The site on this TonB C-terminal domain-containing protein, from a Betaproteobacteria bacterium, posed a mixed chemical problem: an exposed strand edge offered backbone hydrogen bonds, while the nonpolar side chains between it and a neighboring helix needed covering. The binder was a nanobody, and both chains are numbered sequentially as shown.

Target: MNKAGVDRIEGTVLVTVNGDGTFTNVRVGSVNPGSMRNAVQRTFSTVLTDGGCRTKGDGEKFEVEIPFVMKLD

Starting binder: QVQLVESGGGLVQAGGSLRLSCAASGFTIGDHNTHWYRQAPGKEREWVAAINGDDGSTHYADSVKGRFTISRDNAKNTVYLQMNSLKPEDTAVYYCNVLEIQPSGLLVLYWGQGTQVTVSA

Predicted complex (target, then binder):
Amino acid sequence: MNKAGVDRIEGTVLVTVNGDGTFTNVRVGSVNPGSMRNAVQRTFSTVLTDGGCRTKGDGEKFEVEIPFVMKLD
Amino acid sequence: QVQLVESGGGLVQAGGSLRLSCAASGFTIGDHNTHWYRQAPGKEREWVAAINGDDGSTHYADSVKGRFTISRDNAKNTVYLQMNSLKPEDTAVYYCNVLEIQPSGLLVLYWGQGTQVTVSA
């Protein structure tokens, strides 16, 4: 993530949540500041899908748009 | 409030080892998924390893499998990256990243400032 004076990025991400709590089909919905859109897409595609990331699953597969905040140091 | 501090970087010869630490304050690191990323000069940030907060399962990029081990010590609120058999290609700034999924559904992503690892031939 490039630090061009930005310390907070927020927006939404569209995902499929699988029954076991894993995520697929990760796409950025909105991003503020908009210049960070590509960086956010790359970050969430990785942190949600490539590292075994999951939330608590309830056995159902569904699509959801989830708000996010990304805090940069 | 929330802070991630990476440490343990340095200069090491090829074939050597380093252990990186990601110490958290302001939240319990073991409740969340922790990732290590790295970024070499002129390249995009690359995912390296992850440990899942729920069951402690570990996952690695193909380029580091068998050489790197991610682990955690919940008593110290710290995640580690043990790096063995280091190669010049491992030279990068290493970043700790934590994904918090709040009960409200909000995703909060925290990054540390990074620690430099330099592997000389």

Structures and binding outcomes were all predictions, with no experiment behind them. At the start, the binder's CDR3 ran along target strand residues P67 to K71, while its framework and CDR2 met the helix. Each variant was built on the running best, and its replacements were kept only if it improved on that design.

## Variant 1

Relative to the running best, G105M/L107V probably bound far worse. Binder G105 had only grazed target I66 and P67, whereas L107 had packed against target F44, L48, I66 and F68 and hydrogen-bonded to the strand backbone. No reliable pose emerged. Valine may have been too short, or methionine may have restricted a loop that needed glycine's flexibility.

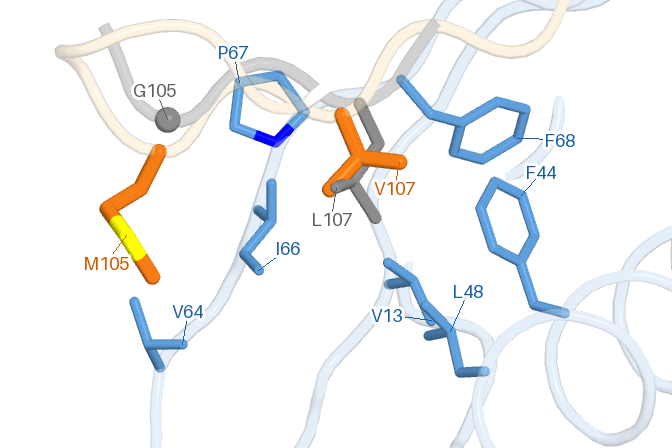
L107V and G105M near target F44, L48, I66 and F68, with old side chains gray, new ones orange and target residues blue. Dashes in these pictures mark polar contacts in a single prediction; the text goes by what most predictions agree on, which may be fewer bonds.

## Variant 2

The predicted read on N33D/I101F was a gain in affinity. In CDR1, D33 touched target C53 more lightly than asparagine had, and in CDR3, F101 kept isoleucine's contact with target F23. Binder L99 picked up target L48, although CDR2 lost polar contacts with target G52 and R54, and L107 lost target I66. Aromatic packing may have helped, but neither replacement was isolated. Both were carried forward.

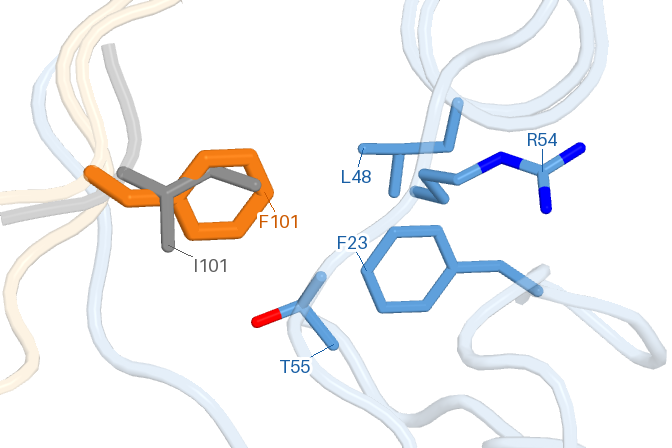
I101F beside target F23, L48 and R54.

## Variant 3

In comparison to the running best, the binder carrying N97E/V108Y showed a computed loss of affinity. E97 packed against target V47, which asparagine had only brushed, and Y108 lay on target V69 instead of K71. Binder E44 gained a salt bridge to target R42, but L109 lost target F44. Placing a carboxylate against valine may have been costly.

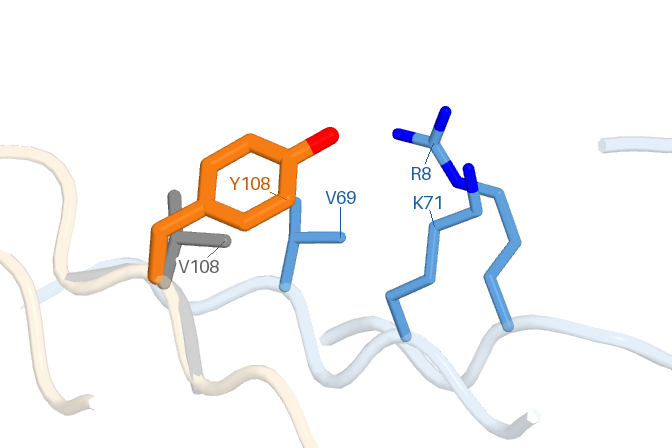
V108Y with target R8, V69 and K71.

## Variant 4

Against the running best, L107Y/L109F probably bound much more weakly. Both binder leucines had hydrogen-bonded to the strand backbone and packed on target F44, with L109 also reaching target V47 and M70. The variant could not be placed confidently, perhaps because rigid rings crowded the space between helix and strand.

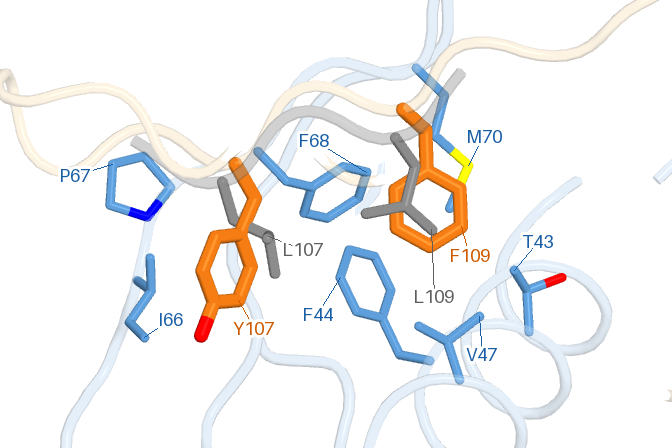
L107Y and L109F among target F44, V47, F68 and M70.

## Variant 5

For D33E/L106Y/Y110E, the prediction was a large loss in affinity. Binder D33 had grazed target C53, L106 had covered target P67, F68 and V69, and Y110 had rested on target K71. Glutamate might in principle have paired with that lysine, but no dependable complex was obtained, and the cause remained unresolved.

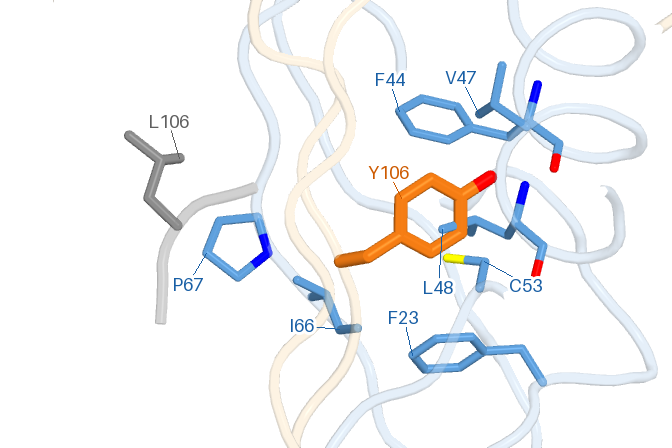
L106Y, laid onto the earlier design's pose, with target F44, L48, I66 and P67.

## Variant 6

The binder carrying L99T/G105D/L106V showed a steep drop in modelled affinity from the running best. Binder L99 had contacted target L48, while G105 and L106 had sat by the strand around target P67. The pose became uncertain. Shortening both leucines plausibly removed nonpolar cover, and aspartate may have strained the loop.

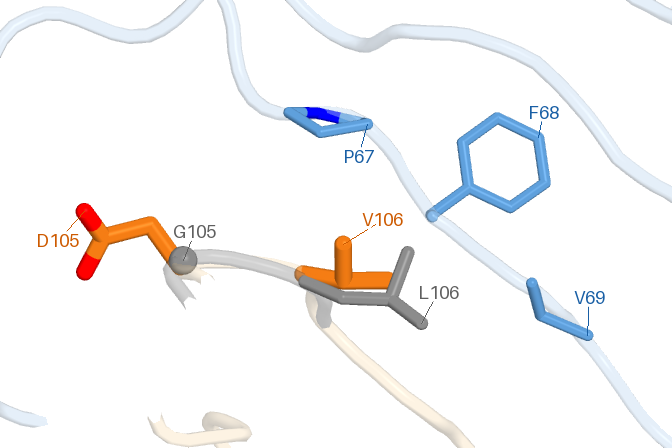
L106V and G105D beside target P67, F68 and V69.

## Variant 7

Relative to the running best, L99Y/F101I/Y110E probably bound far worse. The original binder residues had packed on target L48, F23 and K71, respectively, and the variant gave no trustworthy pose. Isoleucine at 101 had been compatible with the starting complex, so suspicion fell more on the other replacements.

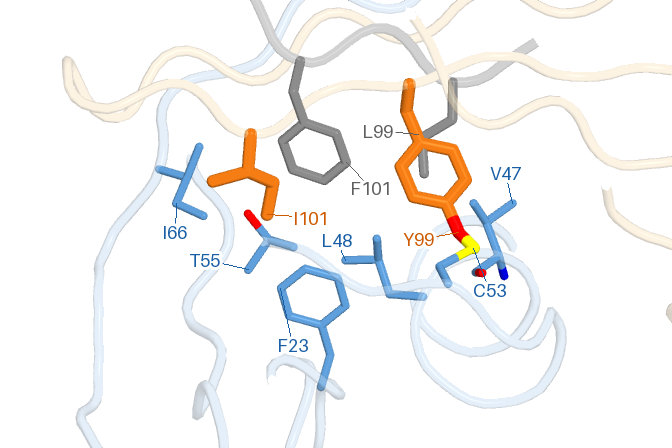
L99Y and F101I near target F23, V47, L48 and C53.

## Variant 8

The computed read on H59V/L106P was a major loss in affinity. Binder H59, in CDR2, had lain over target G51 and G52, and L106 along the strand. No convincing pose remained. Proline may have distorted the backbone just ahead of the strand pairing, or valine may have covered the glycines poorly.

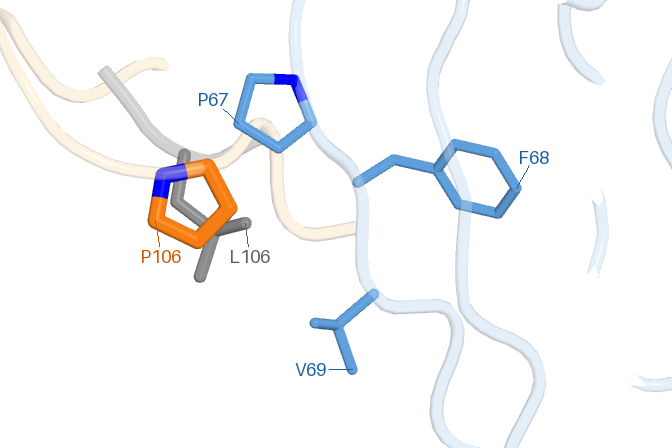
L106P against target P67, F68 and V69.

## Variant 9

Compared with the running best, the binder carrying L99Y/L106A/L109T showed a severe loss of predicted affinity. These leucines had spanned the target's nonpolar surface, from V47 and L48 to F68 and M70. With no credible pose to inspect, lost packing from the smaller alanine and threonine was one possible explanation, and tyrosine's bulk another.

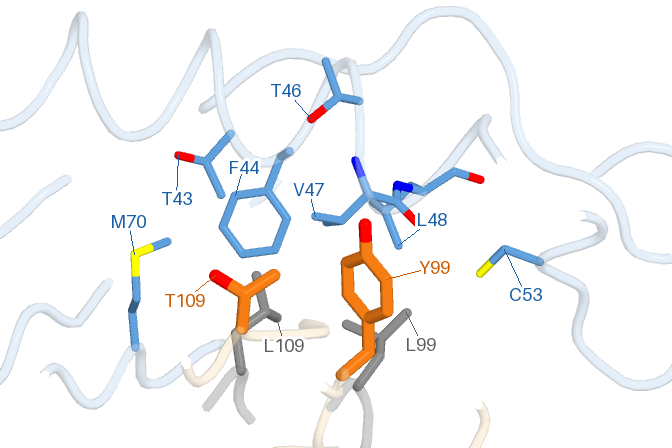
L109T and L99Y, laid onto the earlier design's pose, near target F44, V47, L48 and M70.

## Variant 10

Against the running best, L99S/V108L probably bound much worse. Binder L99 had packed on target L48 and V108 on target K71, and the new complex was not confidently modelled. Serine may have left the helix uncovered, while leucine lacks the beta branching that suits valine to a strand.

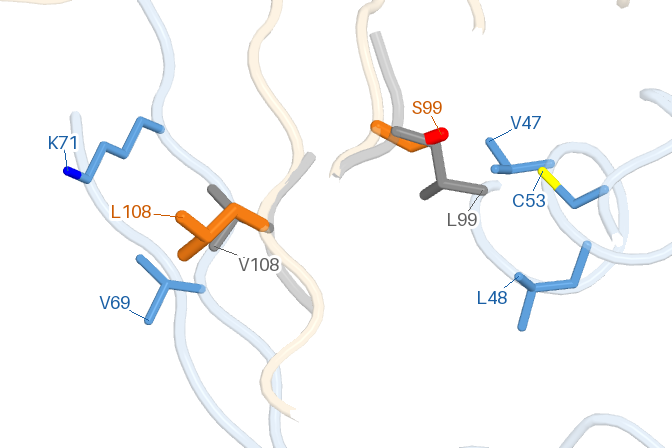
L99S and V108L with target V47, L48, V69 and K71.

## Variant 11

The predicted read on N97Y/L107M was a gain in affinity. Y97 packed on target T43, where asparagine had merely skimmed target V47. M107 kept leucine's backbone hydrogen bonds and its contacts with target F44, L48 and F68, and also reached target I66. Binder L99 lost target L48, and Q113 lost target D73. Flexible methionine may have fitted the groove better, though tyrosine could have contributed. Both were carried forward.

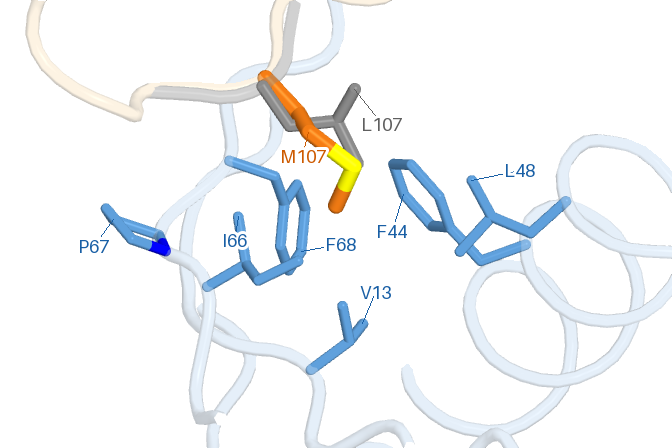
L107M among target F44, L48, I66 and F68.

## Variant 12

In comparison to the running best, the binder carrying V108I/L109V showed a large computed loss of affinity. I108 still touched target K71, and V109 retained target F44, M70 and the backbone hydrogen bonds. Binder F101 lost target F23, but the contacts did little to explain so large a drop.

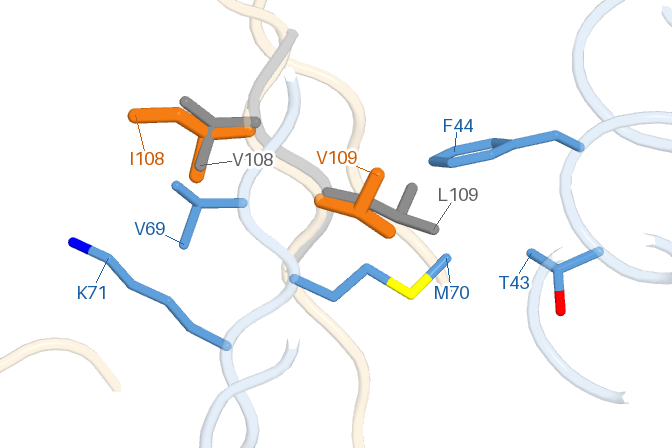
L109V and V108I beside target F44, M70 and K71.

## Variant 13

Relative to the running best, L109S/Y110M probably bound far more weakly. Binder L109 had packed on target F44 and M70, and Y110 on target K71. No reliable arrangement was found. Small, polar serine seemed a poor match for that hydrophobic surface, although losing the tyrosine ring may also have mattered.

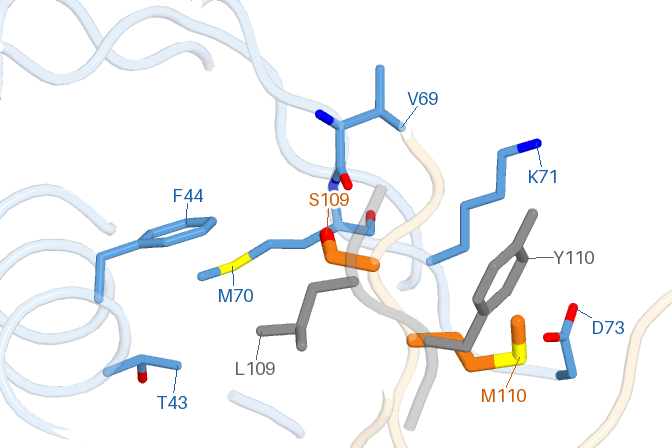
L109S and Y110M, laid onto the earlier design's pose, with target F44, M70 and K71.

## Variant 14

For Y97W/L99K/L109W, the prediction was a sharp loss in affinity. Binder Y97 had met target T43, L99 target V47, and L109 target F44 and M70. The variant lacked a confident pose, possibly because the indoles were too bulky or lysine brought charge to a nonpolar patch.

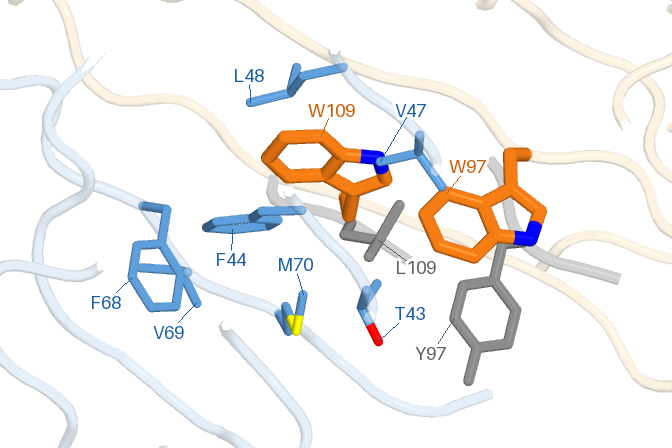
L109W and Y97W near target T43, F44, V47 and M70.

## Variant 15

The binder carrying F101L/M107I showed lower modelled affinity than the running best. L101 kept target C53 but lost target F23, and binder L99 gained C53. I107 preserved methionine's packing partners and backbone hydrogen bonds. Branched isoleucine may have fitted the same groove less comfortably, but the contacts could not settle this.

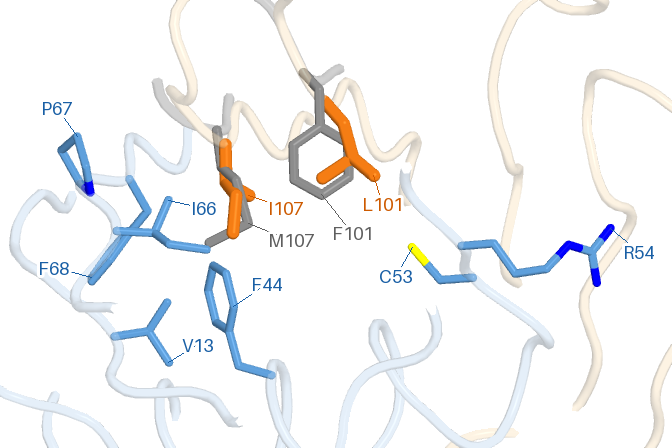
M107I and F101L with target F44, C53, I66 and F68.

## Variant 16

Against the running best, L99N/L109F probably bound far worse. Binder L99 had covered target V47, and L109 had sat against target F44 and M70. No dependable pose emerged. As in variant 4, phenylalanine may have been too large at 109, while asparagine put a polar amide where nonpolar packing had been.

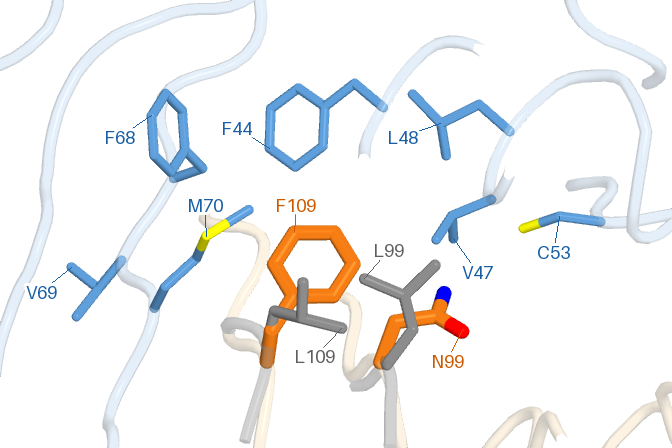
L99N and L109F near target F44, V47, L48 and M70.

## Variant 17

The computed read on Y97N/F101I/V108I was a gain in affinity. N97 gave up target T43 and only brushed V47, I101 lost target F23 and barely reached C53, and I108 stayed on target K71. Binder L106 lost target V69, and W111 lost a backbone hydrogen bond to target D73. These contacts did not explain the gain. All the replacements were kept, suggesting that the rings at 97 and 101 were dispensable and that L109V had been the likelier liability in variant 12.

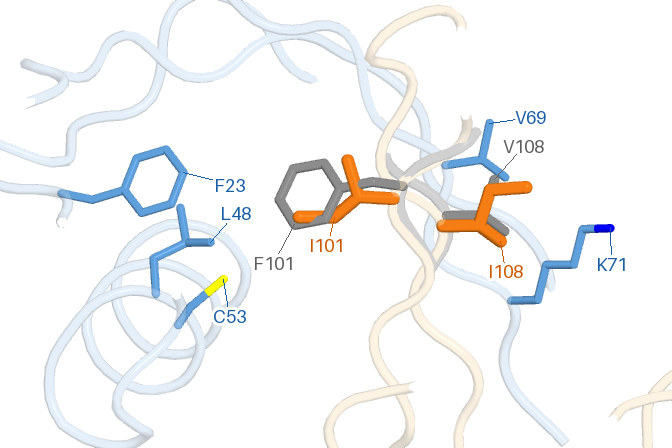
V108I and F101I with target F23, C53, V69 and K71.

## The final design

Variant 17 was the best overall, with a confidently modelled interface and far better predicted binding than the start. Its net replacements were N33D/L107M/V108I.

Final binder: QVQLVESGGGLVQAGGSLRLSCAASGFTIGDHDTHWYRQAPGKEREWVAAINGDDGSTHYADSVKGRFTISRDNAKNTVYLQMNSLKPEDTAVYYCNVLEIQPSGLMILYWGQGTQVTVSA

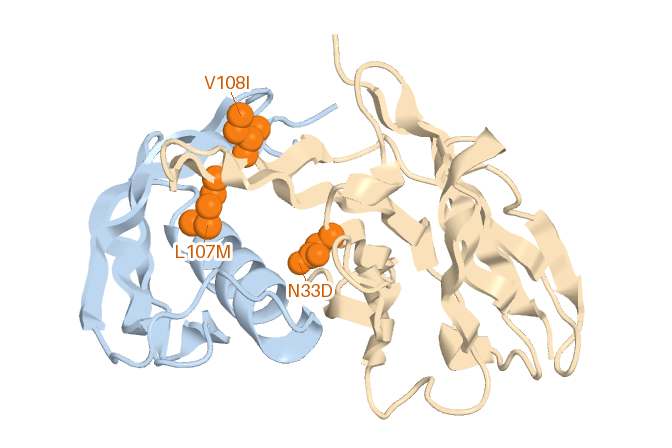
The whole final complex, target pale blue and binder pale orange, with side chains that differ from the start as orange spheres.

## What the target wants

The predictions favored a CDR3 paired with the target strand, through backbone hydrogen bonds from binder M107, L109 and W111 to target P67, V69 and K71. Position 107 appeared to suit a flexible nonpolar side chain, methionine or leucine, against target F44, L48 and F68. Leucine was favored at 109 against target F44, V47 and M70, at 106 over target P67 and F68, and at 99 on target V47. Isoleucine or valine at 108 and tyrosine at 110 covered target K71.

Around this core, binder Y37, W47 and H59 lay along the helix and its end, and binder E44 formed a salt bridge with target R42. These were largely untested.

The predictions argued against aromatic or beta-branched residues at 107 and 109, and against replacing G105, L99, L106, L109 or Y110. Every variant altering one of those five fared far worse, although each carried other replacements, so no single position's requirement was established.